The target is histidine--tRNA ligase from Burkholderiales.

Target sequence: MTEQKKKLEKLSGVKGMNDILPQEAGLWEFFETTVKSMLRSYGYQNIRTPIVEHTQLFTRGIGEVTDIVEKEMYSFTDALNGENLTMRPENTAAVVRAAIEHNMLYDGPKRLWYIGSMFGHERPQRAVSAVSSGRRGSARLCRPRRRR

Starting minibinder: GDEELLDMALQLLQILAELIQSGDPEKKLSRAIQVIRVQRRNAKDERAREMFEEVIERLEELREHAPDDPEKVKEKLKKLIAAVARMLEEEER

A model of the two together, with the target as the first chain:
């Protein structure tokens, strides 16, 4: 920490992107094991997609992305080729992209699950949580919600 | 069907995990119970409604007899996560 001590003064993590420290990790490991076991017993298969995607995946896939949503995405321009890239704010668009790109739906729908971090500027208590919801074509947003 | 049951169970597990992660889970019990009651009312699968009813009863009991120690509240919530998982294993069988 020589003369640069003031420049290196305690760096904090990015606001809204929280650490899971060892004393908390055991509960999250239990949660993840429980969810994985449930999903496997129902025939779901794991899929993992990159965190970084082309920004248009999230704007074209949703269709109703507002200025607020776009302002809350972690987007950047690739210095090498000028492409607009985004750290995923949700994972379903990427799973759909992967399923189409790899022709995974050739013989019908798939039961897929995924776990990972989601990235946004709002304060999503779940953005850094491991949340499992593996469904191509059965996302919660597609379910009717007329109640009461 | 089975997709609705699994989806509802994942929502329950997510709510329970968020309670465990909170700094003061006792203060958030009433709101969580209300969210779960809404989900139960909207569920069409009878197994999902039964699962929600069991969780609601256990959360209400926890709220009424809440330990002063937040770590004890978290332990009860962890046991509830395990109970939801067992309910799903029984339904698969």
């Amino acid at each position: 920490m020589t003369e640069q001590k003031k420049k290196l003064e305690k760096l904090s993590g990015v606001k809204g992107m929280n650490d899971i420290l060892p004393q908390e990790a055991g509960l999250w490991e239990f949660f993840e094991t429980t969810v994985k076991s449930m999903l496997r017993s129902y025939g779901y298969q794991n899929i993992r997609t990159p965190i970084v995607e082309h920004t248009q995946l999230f704007t074209r896939g949703i269709g109703e992305v507002t200025d607020i949503v776009e302002k809350e995405m972690y987007s950047f321009t690739d210095a090498l080729n000028g492409e607009n890239l985004t750290m995923r704010p949700e994972n379903t668009a990427a799973v759909v992209r992967a399923a189409i790109e790899h022709n995974m739906l050739y013989d019908g729908p798939k039961r897929l699950w995924y776990i990972g971090s989601m990235f946004g500027h709002e304060r999503p208590q779940r953005a850094v949580s491991a949340v499992s919801s593996g469904r191509r074509g059965s996302a919660r947003l597609c379910r009717p919600r007329r109640r009461r | 069907g089975d997709e609705e049951l699994l989806d509802m169970a994942l929502q329950l597990l997510q709510i329970l995990a968020e309670l465990i992660q909170s700094g003061d889970p006792e203060k958030k019990l009433s709101r969580a119970i209300q969210v779960i009651r809404v989900q139960r009312r909207n569920a069409k699968d009878e197994r999902a409604r039964e699962m929600f009813e069991e969780v609601i009863e256990r959360l209400e009991e926890l709220r009424e007899h809440a330990p002063d120690d937040p770590e004890k509240v978290k332990e009860k919530l962890k046991k509830l996560i395990a109970a939801v998982a067992r309910m799903l294993e029984e339904e698969e069988r």

All structures and binding changes here are computed predictions, not laboratory measurements.

The first trial makes L10→A, R41→Q and N42→F in the starting design, our initial baseline. L10, on helix 1, lies against the target's V35 and M38; on helix 2, N42 grazes target R147 and R41 has no regular partner. Should these swaps be made, recognition is predicted to deteriorate. The variant cannot be placed reliably, perhaps because alanine leaves a hydrophobic gap, though the other swaps may contribute.

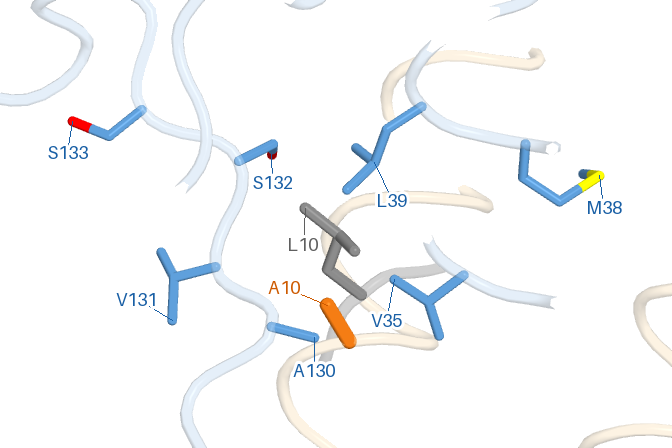
L10→A beside target V35, M38 and L39, with the old side chain gray, the new one orange and target residues blue. Dashes in these pictures mark polar contacts in a single prediction; the discussion ignores those that don't recur across predictions.

The second trial combines L6→Q, L13→M and V38→Q. On helix 1, L6 rests on target L39, Y42 and Y44, and L13 on target M38; the binder's V38, on helix 2, makes no lasting contact. Relative to the baseline, this is predicted to be a poorer binder. No dependable complex emerges, and a polar amide in L6's greasy site is one plausible cause.

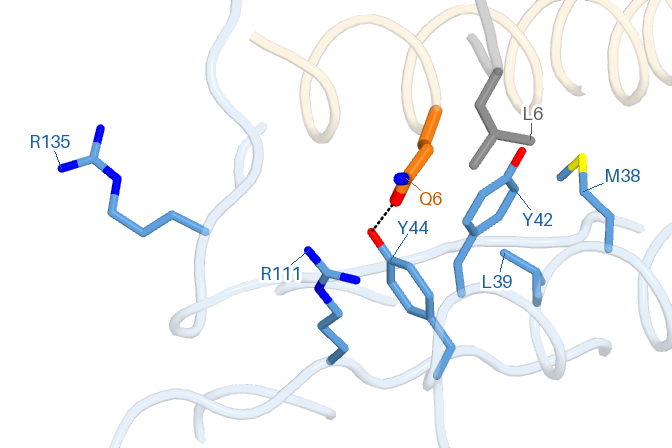
L6→Q among target M38, L39, Y42 and Y44.

Next come Q14→N and I20→M on helix 1, with K79→E on helix 4. Q14 brushes target F31 and R126, I20 leans on target L27, and K79 has no steady partner. Predicted target engagement improves, and all three swaps enter the baseline. The binder shifts, and N14 packs against target V128 and hydrogen-bonds to its backbone. M20 keeps target L27, now shared with binder K74, and binder I81 gains target F31. The shorter amide may suit that backbone, but its contribution is not isolated.

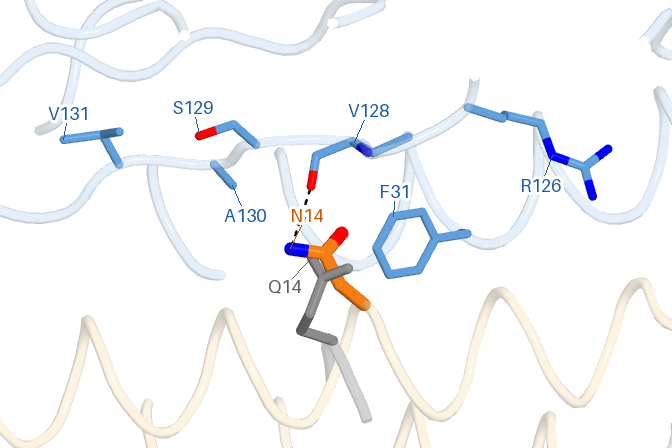
Q14→N near target F31, R126 and V128.

The fourth trial makes Q34→R on helix 2, and E91→Y and E92→M at the end of helix 4. Q34 has no consistent contact, while E91 skims target Y42 and E92 lies against it. By the model's reckoning, the variant binds more weakly than the baseline. M92 keeps target Y42, but neither R34 nor Y91 engages. The binder moves, gaining polar contacts at its N-terminus that apparently fail to offset packing lost at target Y44, F31 and L27.

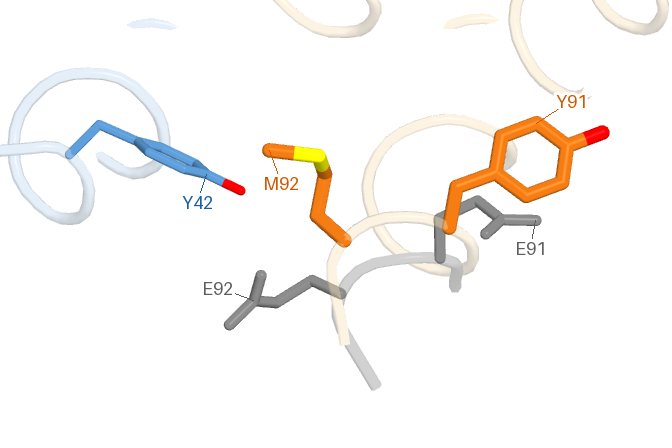
E92→M and E91→Y beside target Y42, with the old binder laid onto the new pose.

The fifth trial brings L6→F, L13→Y and K78→G. L6 now touches target M38, L39 and Y44, L13 meets target F31, and K78, on helix 4, lies along target F30. With these swaps, recognition is expected to deteriorate sharply. There is no trustworthy pose to interpret, but two larger rings could crowd helix 1, while glycine removes packing and tends to destabilize helices.

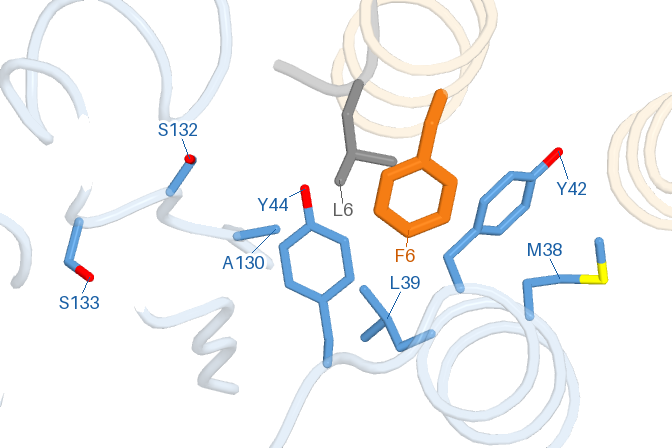
L6→F among target M38, L39, Y42 and Y44.

The sixth trial tries N14→V, M20→F and E92→W. N14 holds the backbone of target V128, while M20 and E92 contact target L27 and Y42, respectively. Against the baseline, the swaps make a poorer predicted binder. Each new side chain keeps its partner, but valine cannot form asparagine's hydrogen bond, and a shift costs contacts with target W28, F31 and M38. Either the missing bond or the added bulk could be responsible.

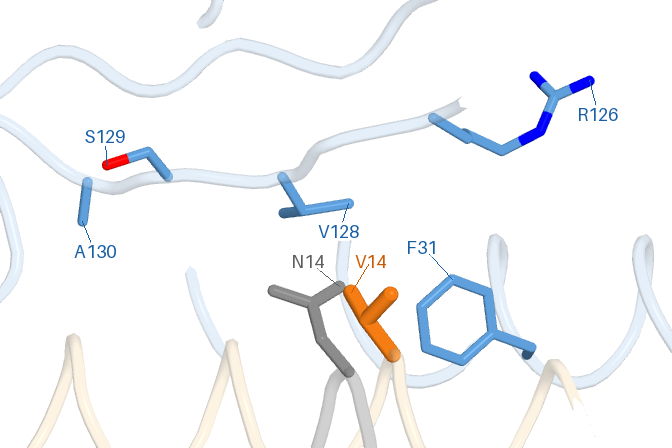
N14→V near target F31, R126 and V128.

The seventh trial makes E3→L, L6→M and E89→M. E3, in the N-terminal loop, grazes target S132; L6 sits on target M38, L39 and Y44; and E89, on helix 4, shares that M38. Computed engagement is comparable to the baseline, which stays. Both methionines preserve the old contacts, M6 adds target Y42, and L3 just reaches target Y44. A flexible hydrophobic chain seems an adequate substitute for leucine at position 6.

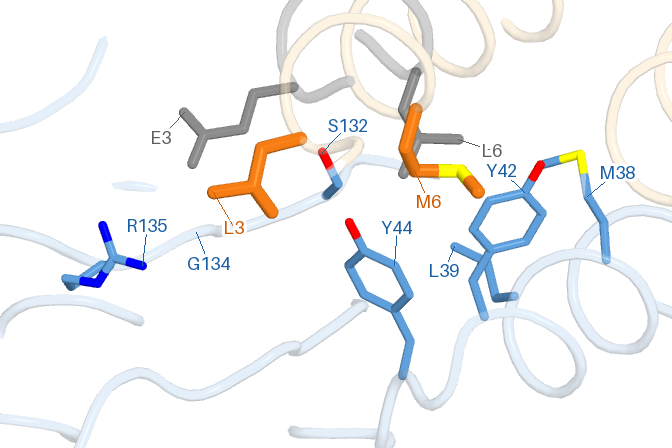
L6→M and E3→L with target M38, L39, Y42, Y44 and S132.

The eighth trial combines E3→M, N14→D and Q21→Y. E3 lightly touches target S132, N14 bonds to target V128, and Q21, in the loop after helix 1, rests on target W28. The model rates this a far weaker binder and finds no convincing placement. Aspartate cannot donate a hydrogen bond as asparagine can, and its charge is costly to bury, though the tyrosine or methionine could also be at fault.

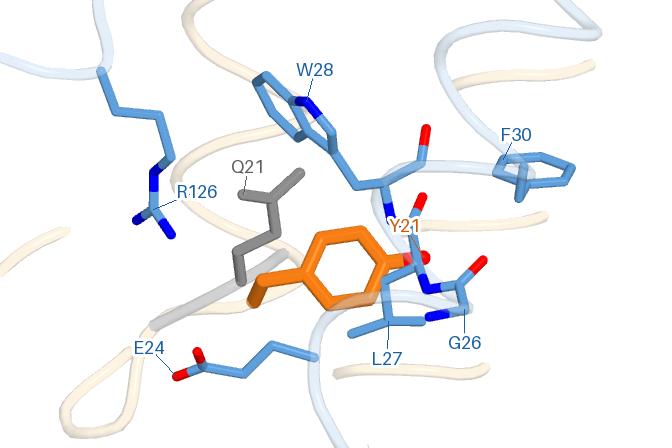
Q21→Y near target E24, L27 and W28, with the variant laid onto the earlier design's pose.

The ninth trial takes L6→F alone, replacing the leucine that lies on target M38, L39 and Y44. Should this swap be made, predicted recognition deteriorates. The ring keeps those partners and adds target Y42, yet the binder shifts and its E89 leaves target M38. Methionine reached the same residues without evident cost, so the ring's rigid bulk is the likely problem.

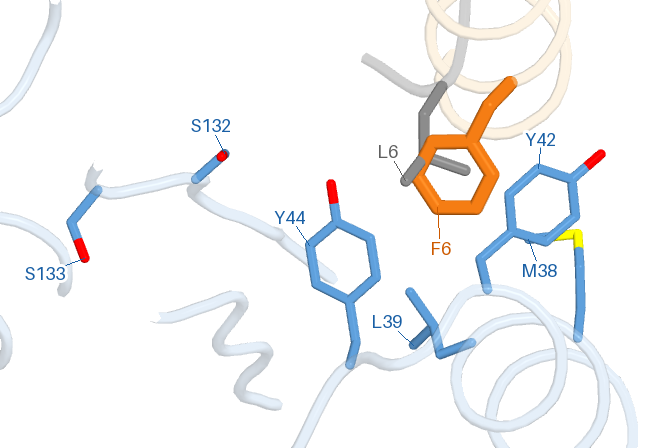
L6→F against target M38, L39, Y42 and Y44.

The tenth trial joins L6→F to A82→R and E92→M. L6 occupies the same hydrophobic patch, A82 on helix 4 has no stable contact, and E92 meets target Y42. Relative to the baseline, the result is a poorer binder in the prediction. R82 reaches target F30 and both F6 and M92 touch target Y42, but binder I81 slips off target F31. The phenylalanine may be enough to explain this.

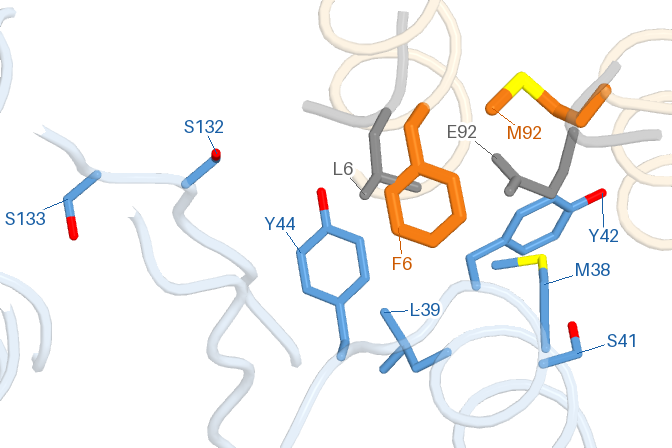
L6→F and E92→M around target M38, L39, Y42 and Y44.

The eleventh trial is A85→R, at a helix 4 alanine touching target M38. Modelled engagement improves, and R85 joins the baseline. The arginine lies across target T34 and M38 and hydrogen-bonds to target S37, probably because its long stem can pack while its tip reaches a polar partner. As the binder resettles, its E3 forms a salt bridge with target R111, and its L6 and M20 gain target Y42 and W28, respectively.

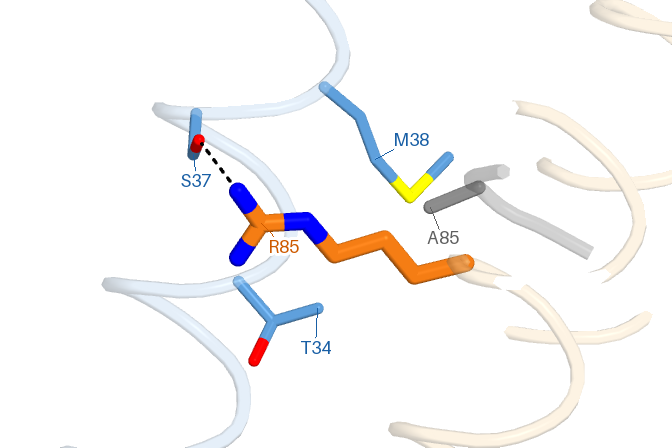
A85→R beside target T34, S37 and M38.

The twelfth trial makes L88→H one turn along, where leucine rests on target Y42. By the model's reckoning, the variant binds about as well as the baseline, and it is not kept. Histidine contacts target M38 and Y42 and hydrogen-bonds to the tyrosine. That bond may only repay the cost of taking a polar ring out of water.

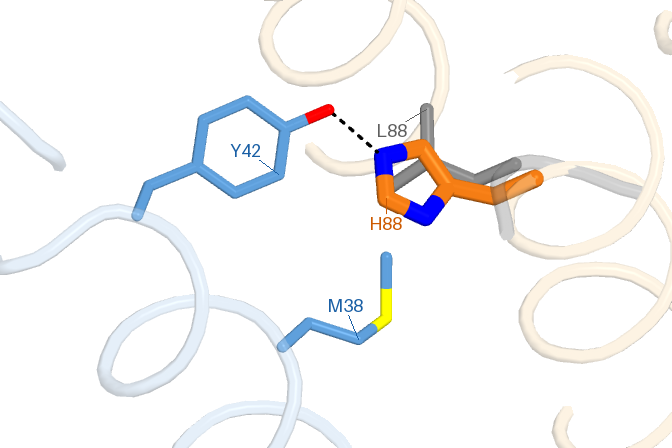
L88→H beside target M38 and Y42.

The thirteenth trial isolates L13→Y, at a leucine now contacting target F31 and M38. With this swap, recognition is predicted to deteriorate greatly. Tyrosine keeps both partners and adds target T34 and V35, but the binder is displaced, and its K74 loses target Q23 and L27. Lodged against this target helix, the ring may gain local contacts at the expense of the overall fit.

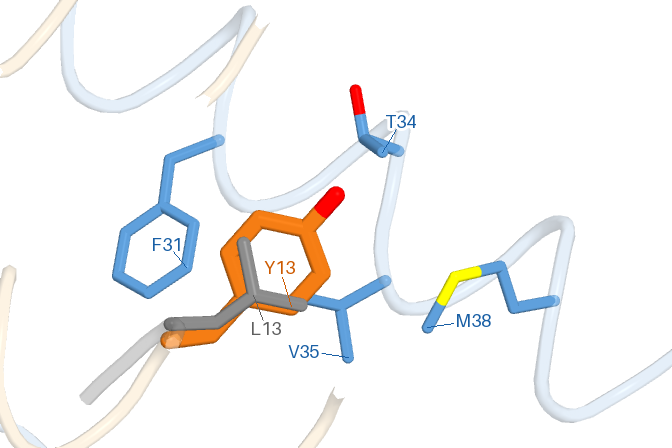
L13→Y against target F31, T34, V35 and M38.

The fourteenth trial combines L13→Y, L16→F and L88→H. L13 touches target F31 and M38, L16 on helix 1 has no regular partner, and L88 meets target Y42. Relative to the baseline, this makes a far better predicted binder, and all three swaps are kept. In a shifted pose, Y13 sits among the target's W28, F31, E32 and V35 and reaches its I115, A127 and V128. F16 covers target L27, W28 and F31, and H88 hydrogen-bonds to target S41 and Y42. Since Y13 alone was harmful and H88 alone neutral, the swaps appear to cooperate, perhaps with F16 favoring a pose that accommodates the tyrosine. F16's effect by itself is unknown.

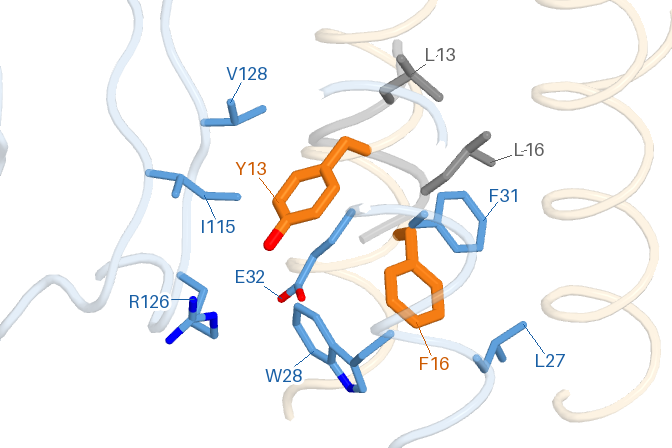
L13→Y and L16→F among target L27, W28, F31, E32, I115 and V128.

The fifteenth trial makes F16→L, R85→Q and E92→M. F16 spans target L27, W28 and F31, R85 now hydrogen-bonds to target T34, and E92 skims target S41. Predicted engagement is greatly reduced. M92 finds target Y42, but L16 disengages and Q85 touches target T34 without the bond. Binder Y13 returns toward target T34 and M38, which fits the idea that F16 helps position it, although losing arginine may matter too.

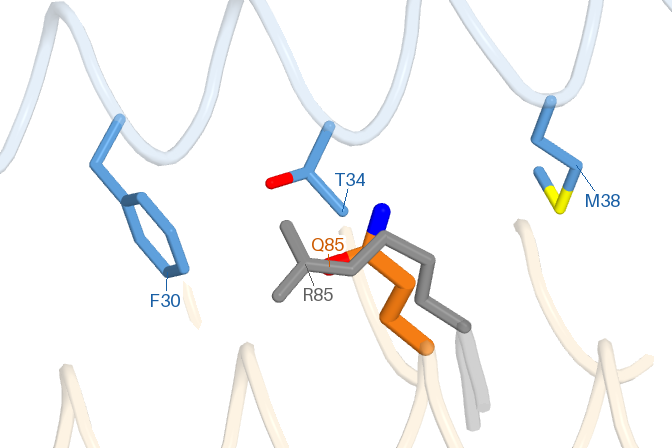
R85→Q near target F30, T34 and M38.

The sixteenth trial is L12→Q, at a helix 1 leucine that only brushes target F31. The model makes this a far weaker binder, with no reliable docking. So slight a contact does not explain the loss; the leucine may instead support the binder's own hydrophobic core.

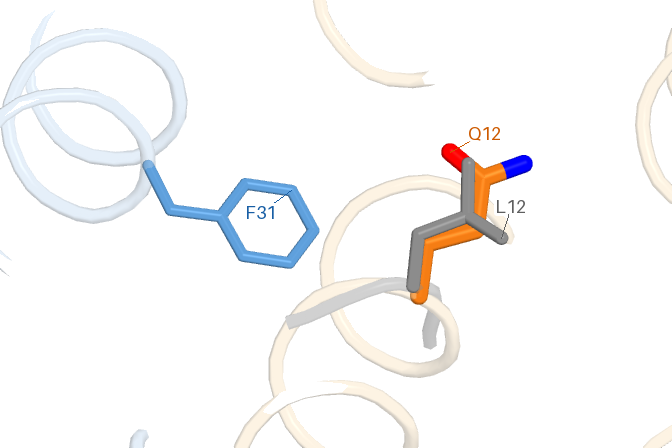
L12→Q near target F31.

The seventeenth trial tries A82→L, where alanine just reaches target F30. Should it be made, recognition is expected to continue essentially unaltered, so the baseline stands. Leucine packs against that ring, but binder K78 loses target L27 and F31, and binder R85 loses its bond to target T34. The gain and losses plausibly cancel.

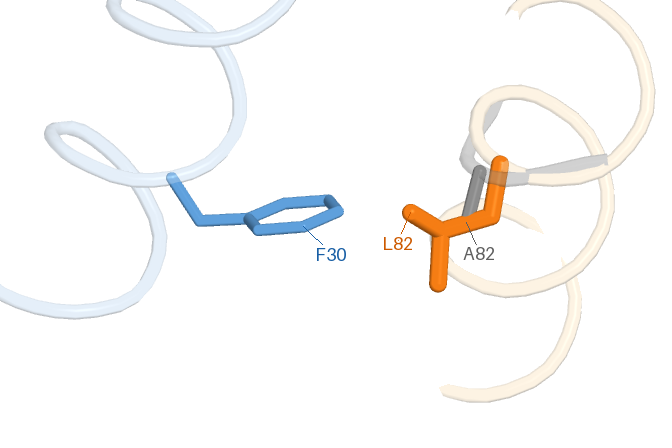
A82→L beside target F30.

The eighteenth trial combines L6→M, F16→N and A82→L. L6 contacts target M38, L39, Y42 and Y44, F16 covers target L27, W28 and F31, and A82 grazes target F30. Compared with the baseline, the variant is a poorer predicted binder. L82 engages target F30, M6 loses target M38, and N16 retains only target F31. The other two swaps were tolerated earlier, so the missing ring at position 16 is the likeliest cause.

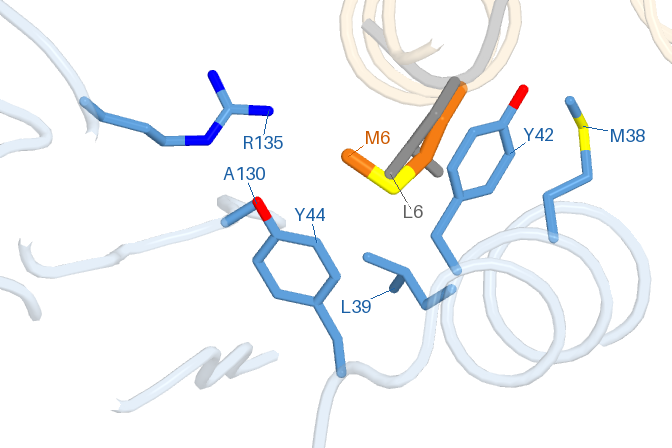
L6→M among target M38, L39, Y42 and Y44.

The best design is therefore that of the fourteenth trial, carrying L13→Y, Q14→N, L16→F, I20→M, K79→E, A85→R and L88→H. It has a confidently modelled interface and is predicted to bind far better than the start.

Final design: GDEELLDMALQLYNIFAELMQSGDPEKKLSRAIQVIRVQRRNAKDERAREMFEEVIERLEELREHAPDDPEKVKEKLKELIAAVRRMHEEEER

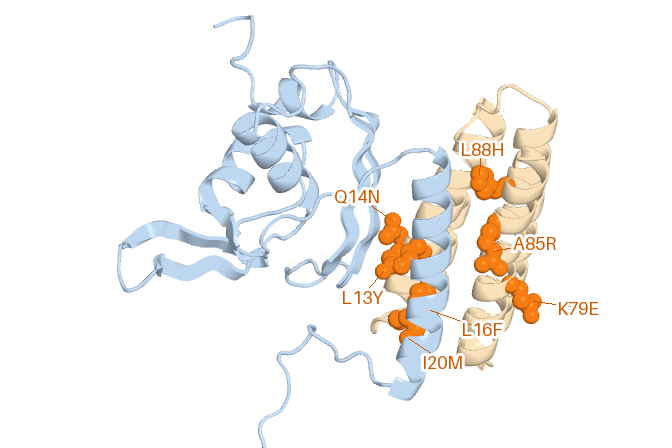
The whole final complex, with the target pale blue, the binder pale orange and side chains that differ from the start as orange spheres.

The predictions favor a binder that lays helices 1 and 4 along the target's hydrophobic stretch from L27 to Y44. Helix 1 does best with an aromatic pair: phenylalanine at 16 over target L27, W28 and F31, and tyrosine at 13 reaching toward target I115 and V128. Around them, the favored residues are leucine at 6, where methionine also seems tolerable, leucines at 10 and 12, and asparagine at 14 to bond with the backbone of target V128. The evidence for 10 and 14 comes only from combined swaps.

On helix 4, the binder's K78 and I81 cover target F30 and F31, arginine at 85 both packs and hydrogen-bonds at target T34, and histidine at 88, neutral alone, bonds to target S41 and Y42. The predictions disfavor phenylalanine at 6, glutamine at 12, and tyrosine at 13 without its aromatic partner at 16. Extra contacts at one position bring no predicted gain when they come at the expense of the fit elsewhere.